Designing a nanobody against an ArsR/SmtB metalloregulator

The target is an ArsR/SmtB family metalloregulator, a transcription factor from Gemmatimonadota, possibly one domain of the full protein. The binder is a 112-residue nanobody, numbered sequentially rather than by an antibody scheme.

Target sequence: MKKISRVFKALSDDTRLTIMGLVFRHGHLCVCETERILGISQSKASRHLRYLRDSGVLEDEREGLIINYRLPRDQNDELSTILAMLRELLAGRPIPDSGSVLVQMRAEREAA

Starting nanobody: EVQLVESGGGLVQAGGSLRLSCVASGIIDPNSWMAWYRQPPGNERDWVATIERKYASYADSVKGRFTVSRDNAKNTLYLQMNSLEPEDTATYYCWDEDNNIWGQGTLVTVSS

This is the structural model for those sequences.
């Protein structure tokens, strides 16, 4: 019961819901991508991503010098069910236009 | 090294249909995030659709008209495009998140 409650508390925030929508679309986010797309400070972006990680909704994964936040590769049935519901709920909602920004940022890091 | 090759693009009249394919040259994790992006002439590359496991997500502009699917046995990602509009004219790119690789693109032109 505490784990489910922790997940719902982490998802009970408009910014974190927007982050989840972006993750569903683009696979993962780092702090800088979140900052850029949402127009929030680095400290706010970092805090939101870590909160989602600490709740078990996201996990972090290192890619070179970048920390990416993504859906857990190993999900129990409860988390999987919550995430499936969230995908459906967010599919019809507007979120910031992000595709071109992410493509550009990821290409620049890969070329380096 | 995994490489992605898109095909199936071409000239089609508005209201028509096309099916794009993206074939991987190596083994791709069945649970990998794979996606379609598109770059309209004179514009930035933007997100179209994502598939992860059985879950698909779509940009609002293509929802209900486009369907993403994958055939893991053939290492192929598909994009079925129905009810095409001139605004769908773009180079379509396949992306694999696990390997962070893009295909070369396939041009779709929709004439009125």
């Amino acid at each position: 019961m505490k784990k489910i409650s922790r997940v719902f508390k982490a998802l009970s925030d408009d910014t974190r819901l927007t982050i989840m929508g972006l993750v569903f679309r683009h696979g993962h986010l780092c702090v800088c991508e979140t900052e850029r797309i949402l127009g929030i400070s680095q400290s706010k972006a970092s805090r939101h991503l870590r909160y989602l990680r600490d709740s078990g909704v996201l996990e972090d994964e290192r890619e070179g010098l970048i920390i990416n936040y993504r859906l857990p590769r190993d999900q129990n049935d409860e988390l999987s069910t919550i995430l499936a519901m969230l995908r459906e709920l967010l599919a019809g909602r507007p979120i910031p236009d992000s595709g071109s920004v992410l493509v550009q940022m990821r290409a620049e890091r890969e070329a380096a | 090294e995994v490489q992605l090759v898109e095909s199936g693009g071409g000239l089609v009249q508005a209201g028509g249909s096309l099916r794009l394919s993206c074939v991987a040259s190596g083994i791709i994790d069945p649970n990998s995030w794979m996606a379609w992006y598109r770059q309209p002439p004179g514009n930035e590359r933007d997100w179209v659709a994502t598939i992860e496991r059985k879950y698909a997500s779509y940009a609002d502009s293509v929802k209900g008209r486009f369907t993403v699917s994958r055939d893991n046995a053939k290492n192929t990602l598909y994009l079925q495009m129905n009810s095409l509009e001139p605004e769908d004219t773009a180079t379509y790119y396949c992306w694999d998140e696990d390997n962070n690789i893009w295909g070369q693109g396939t041009l779709v032109t929709v004439s009125s």

The target's site includes a helix end and loop at F24 to H28, nearby R70, L71 and R73, a helical face bearing A84 and R87, and a stretch around V103. All structures and outcomes here are computed, and none has been confirmed by experiment. Each mutant is built from and compared with the incumbent, the best design so far. Edits always name binder residues.

1. Q: Does Y55F+E97S raise predicted binding? A: It doesn't; predicted binding is about flat, and the starting design stays. In that design, binder Y55 rests on target A84 and R87, while binder E97 hydrogen-bonds to target H28 and forms a salt bridge with R70. The mutant cannot be placed reliably, so the tie says little about either edit.

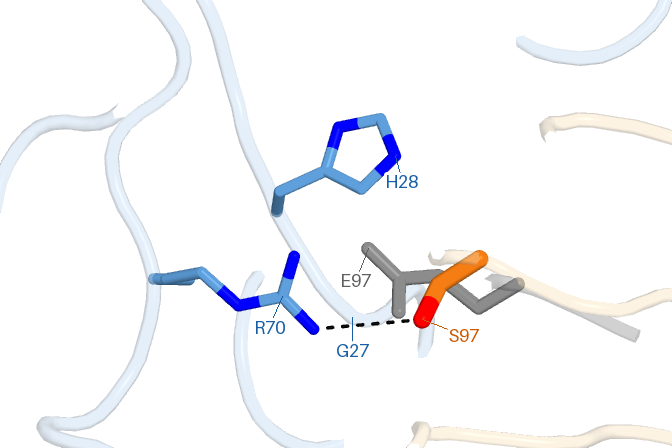
E97S beside target G27, H28 and R70, with the old side chain gray, the new one orange and the target's residues blue. These views use one predicted model apiece and draw its polar contacts as dashes; the text counts only contacts that most of the models share.

2. Q: Does W33I tend to improve or spoil modelled binding? A: It improves it greatly and becomes the incumbent. In CDR1, W33 lies against target G27 and L71 and hydrogen-bonds to the F24 backbone; isoleucine keeps only G27. Binder E52 gains target L71 and Q75, while binder R45 loses a backbone bond to target S100. These contacts hardly explain so large a gain, but removing a bulky ring may let the neighboring CDR2 settle better.

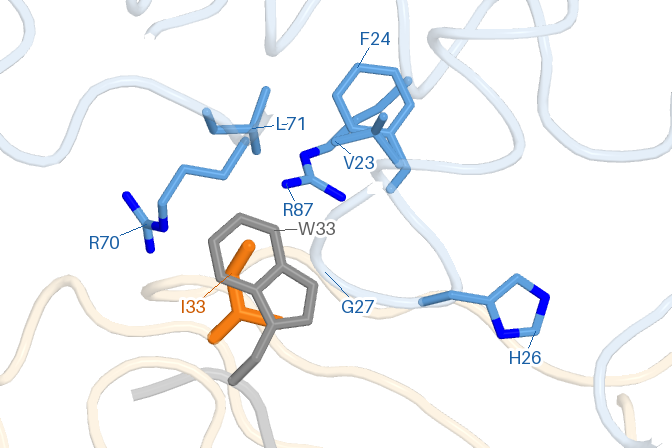
W33I near target F24, G27 and L71.

3. Q: What is the impact of S57A+E97D on predicted binding strength? A: It decreases, so neither edit is kept. Binder S57 only grazes target F24 and R87, and alanine makes no lasting contact. The shorter acid at 97 retains target G27, H28 and R70. The clearer losses lie elsewhere: binder E52 leaves target L71 and Q75, and binder D98 loses a salt bridge to R70. Either edit could be responsible.

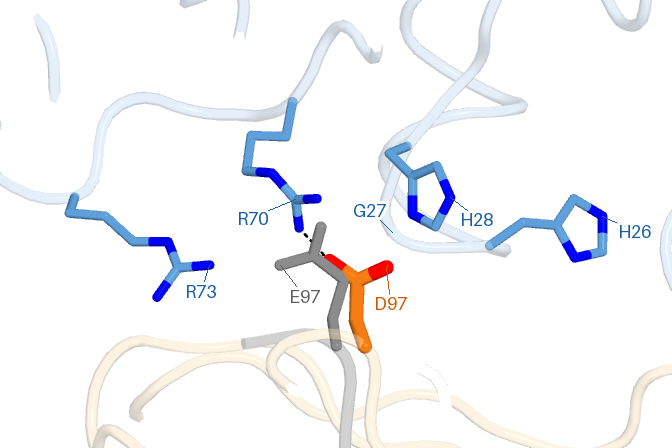
E97D beside target G27, H28 and R70.

4. Q: Good or bad for predicted binding: T50E+Y55S? A: Very bad, and the incumbent stands. Binder T50 sits against target R25 and hydrogen-bonds to its backbone, while Y55 covers target A84 and R87. The mutant has no dependable pose. Glutamate may be too long for the first spot, or serine too small for the second.

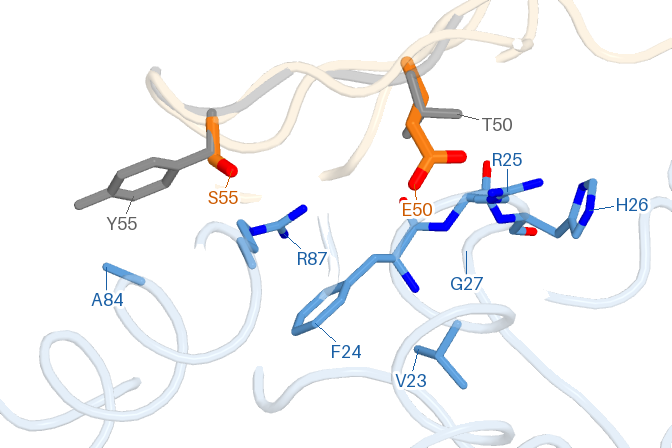
T50E+Y55S laid onto the earlier design's pose, near target R25, A84 and R87.

5. Q: True or false: E52W boosts predicted affinity? A: True, and this is the new incumbent. In CDR2, E52 touches target L71, hydrogen-bonds to Q75 and pairs with R87. Tryptophan gives up those polar bonds and spreads across target F24, L71, L83, A84 and R87. Binder I33 also reaches target F24, and the backbone of binder A56 bonds to R87, though framework bonds to target R25 and H26 disappear. Covering this largely hydrophobic patch is apparently worth more than the salt bridge.

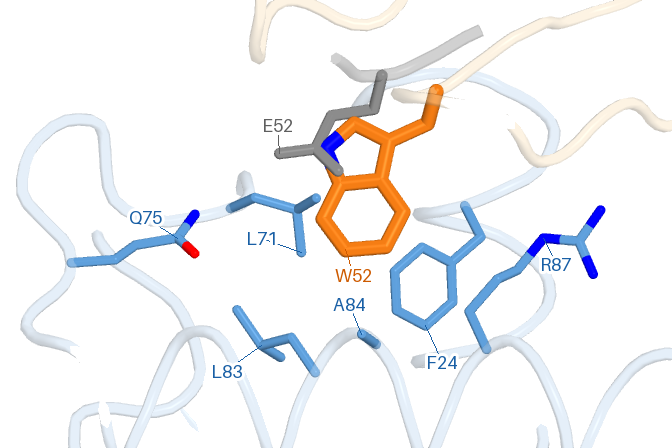
E52W among target F24, L71, L83, A84 and R87.

6. Q: Does T50M raise predicted binding? A: It doesn't; it lowers it sharply, and the edit is dropped. No reliable pose emerges. Methionine is longer than threonine and lacks a hydroxyl to bond with the target R25 backbone. Together with mutant 4, this suggests that position 50 needs something small and polar.

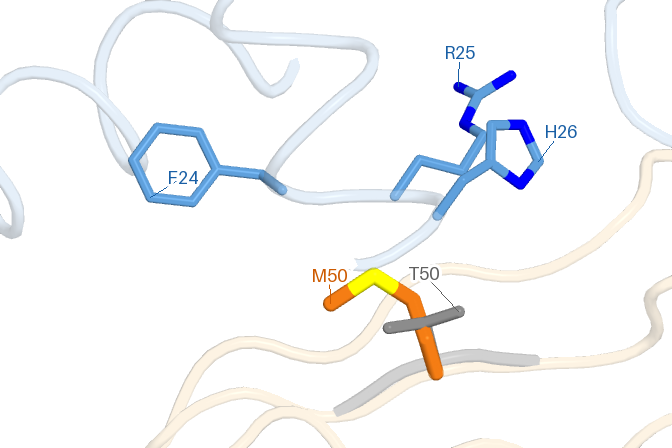
T50M laid onto the earlier design's pose, beside target F24, R25 and H26.

7. Q: Does Y55F+E97N tend to improve or spoil modelled binding? A: It tends to improve it, and both edits carry forward. Binder F55 keeps tyrosine's hold on target A84 and R87 but not E88. In CDR3, N97 gives up the salt bridge to target R70, keeps the H28 hydrogen bond and adds one to the G27 backbone. Binder Y37 also regains its bond to target H26. An amide can both donate and accept hydrogen bonds, which may suit this loop, but the credit cannot be divided between the edits.

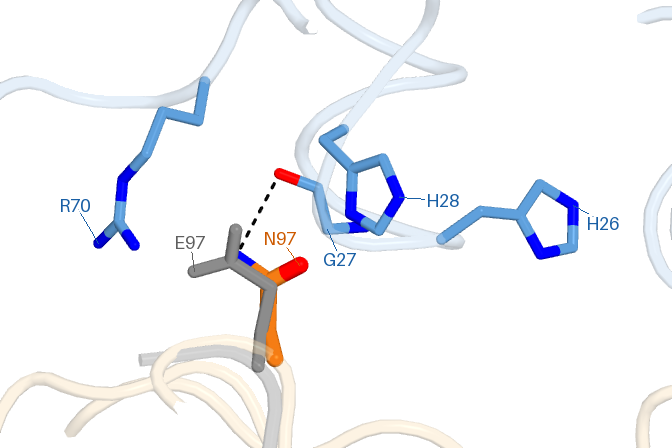
E97N beside target G27, H28 and R70.

8. Q: What is the impact of F55Q on predicted binding strength? A: It decreases steeply, so F55 stays. Glutamine still touches target A84 and R87 and even bonds to the A84 backbone. However, binder R53 loses its bond to the target S80 backbone, and binder A56 its bond to R87. A flat ring probably covers this helix and steadies CDR2 better than a flexible polar chain.

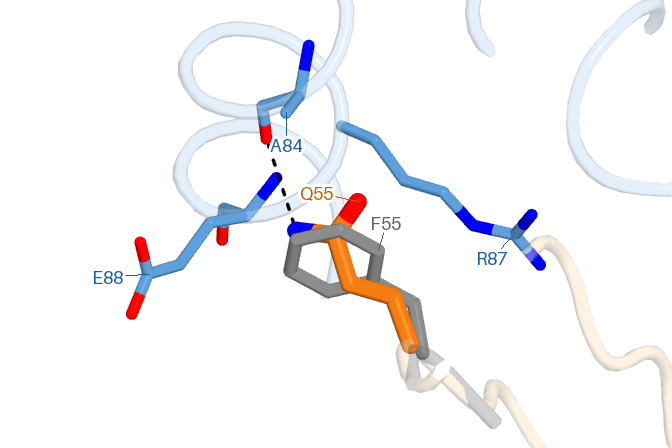
F55Q against target A84, R87 and E88.

9. Q: Good or bad for predicted binding: I33L+N97L? A: Very bad, and both are discarded. In the incumbent, I33 fits against target F24, G27 and L71, and N97 bonds to G27 and H28. Leucine branches differently from isoleucine and cannot make asparagine's side-chain hydrogen bonds. Either could matter, and the model offers no trustworthy pose to decide between them.

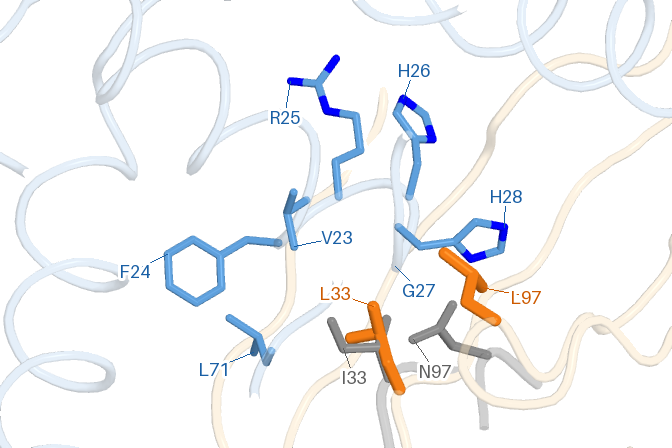
I33L+N97L laid onto the earlier design's pose, near target F24, G27, H28 and L71.

10. Q: True or false: F55N boosts predicted affinity? A: False; it falls a long way, and the incumbent holds. Asparagine touches target R87 but no longer A84, and binder R53 again loses the target S80 backbone. A new contact between binder E44 and target S100 does not compensate. As with glutamine, an amide seems a poor substitute for the ring.

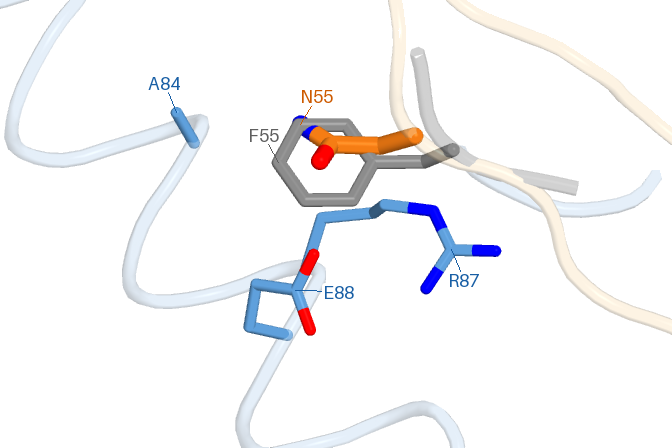
F55N against target A84, R87 and E88.

11. Q: Does A56E+S57D raise predicted binding? A: It does, giving a new incumbent. Binder position 56 bonds to target R87 through its backbone both before and after. Binder S57 only brushes R87, whereas D57 forms a salt bridge with target R25. Binder F55 also reaches target E88, and binder E44 reaches Q104. Acids plausibly suit this arginine-flanked edge, although neither edit is tested alone.

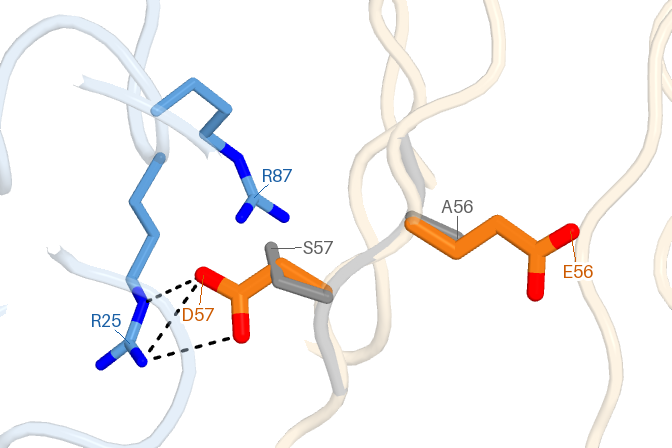
A56E+S57D near target R25 and R87.

12. Q: Does R53N tend to improve or spoil modelled binding? A: It tends to spoil it, so R53 remains. This CDR2 arginine hydrogen-bonds to target Q75 and to both the side chain and backbone of S80. Asparagine holds no steady contact, probably because it is too short to span the gap.

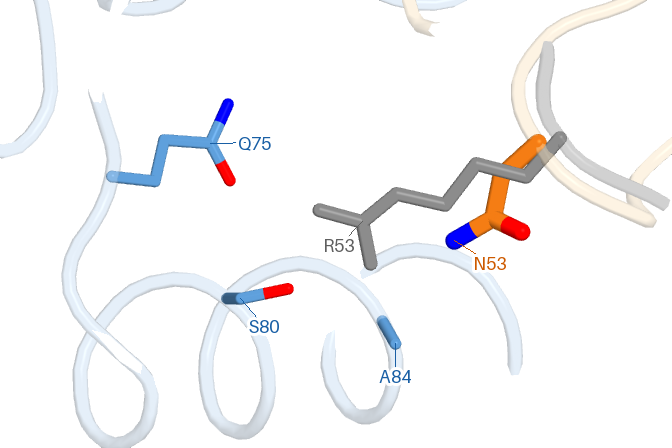
R53N near target Q75, S80 and A84.

13. Q: What is the impact of N97Y+N100Q on predicted binding strength? A: It drops heavily, and neither edit is kept. Binder Y97 trades the bonds to target G27 and H28 for one to the H26 backbone, while binder W95 loses its packing on H26 and G27. Binder N100 hydrogen-bonds to target E63, which glutamine merely skims. Crowding by tyrosine and the lost E63 bond are both plausible causes.

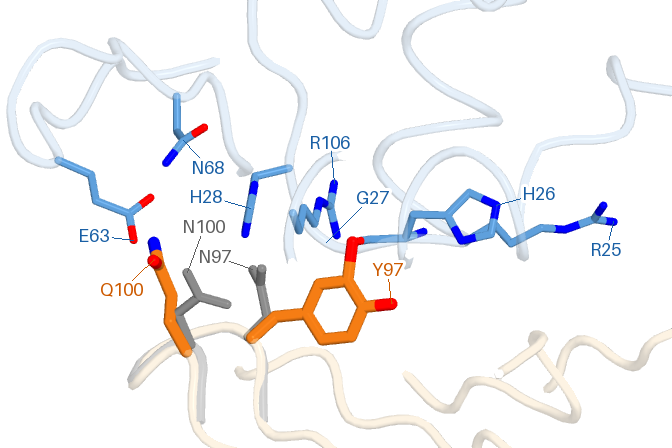
N97Y+N100Q near target H26, G27, H28 and E63.

14. Q: Good or bad for predicted binding: N97R? A: Very bad, so N97 stays. Asparagine bonds to target G27 and H28, while arginine leaves the model without a convincing pose. A long, positive side chain may be both cramped against this loop and repelled by target R70.

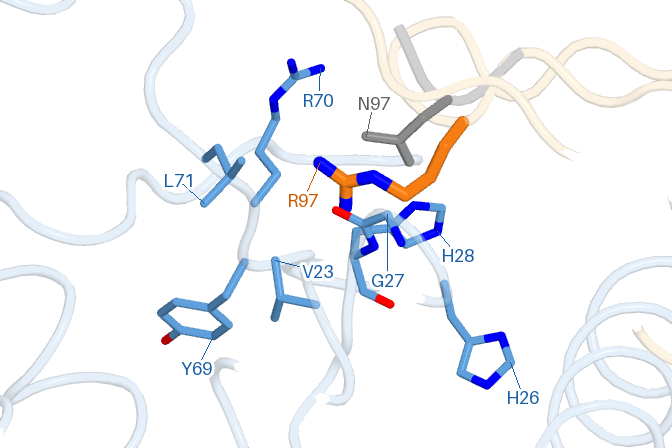
N97R laid onto the earlier design's pose, beside target G27, H28 and R70.

15. Q: True or false: E56P+N97S boosts predicted affinity? A: False; it goes down, and the incumbent is unchanged. Binder P56 retains the backbone bond to target R87. Binder S97 still touches target G27 but bonds to neither it nor H28. Serine's short reach is the visible suspect, though proline also removes a charge and stiffens CDR2.

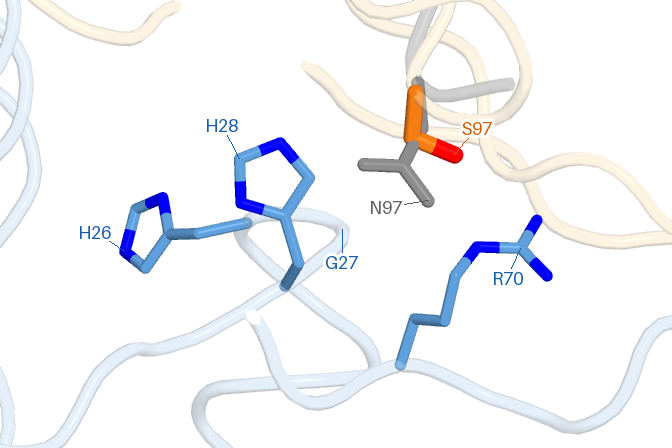
N97S beside target G27, H28 and R70.

16. Q: Does W52R raise predicted binding? A: It doesn't; it lowers it greatly, and W52 is retained. The ring spans target F24, L71, L83, A84 and R87, and without it no reliable pose is found. Arginine would put a positive charge on a hydrophobic patch beside R87. Both charged residues tried here fare worse than tryptophan, which suggests that nonpolar coverage is what counts.

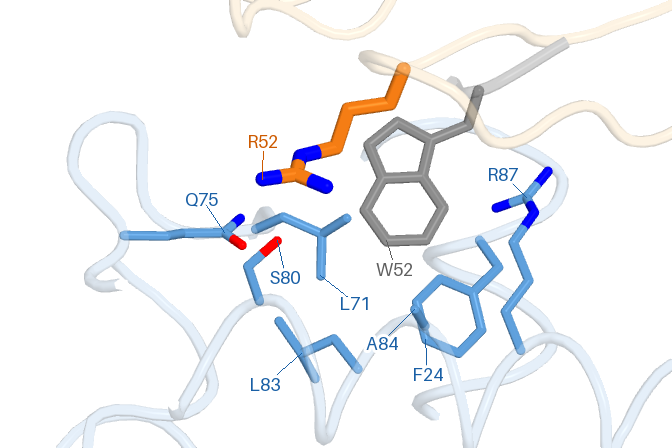
W52R laid onto the earlier design's pose, among target F24, L71, L83, A84 and R87.

The best design overall is mutant 11, carrying W33I+E52W+Y55F+A56E+S57D+E97N. Its interface is modelled with confidence, and it is predicted to bind far better than the start.

Final nanobody: EVQLVESGGGLVQAGGSLRLSCVASGIIDPNSIMAWYRQPPGNERDWVATIWRKFEDYADSVKGRFTVSRDNAKNTLYLQMNSLEPEDTATYYCWDNDNNIWGQGTLVTVSS

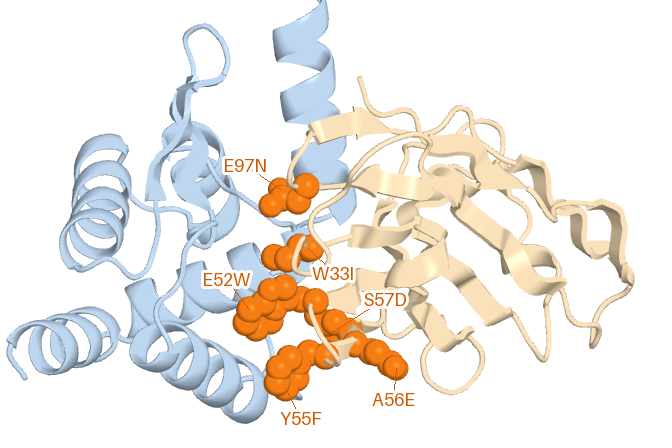
The whole final complex, with the target pale blue, the binder pale orange and the side chains that differ from the start shown as orange spheres.

Against this target, the predictions favor a nonpolar center with polar anchors around it. The center is binder I33 against target F24, G27 and L71, W52 across the patch from F24 to R87, and an aromatic ring at 55 over target A84 and R87. The anchors are a small, polar T50 at the target R25 backbone, a long R53 reaching target Q75 and S80, and a compact amide at 97 bonding to target G27 and H28. Acids at binder 56 and 57 are favored as a pair, with D57 meeting target R25. Binder Y37, W47, W95, D98 and W102 also contact the target but are never varied.

The predictions disfavor tryptophan at binder 33, methionine at 50, charge at 52, asparagine at 53, amides at 55 and arginine at 97. Other large side chains at 50 and 97 also look risky, though that evidence comes from paired edits.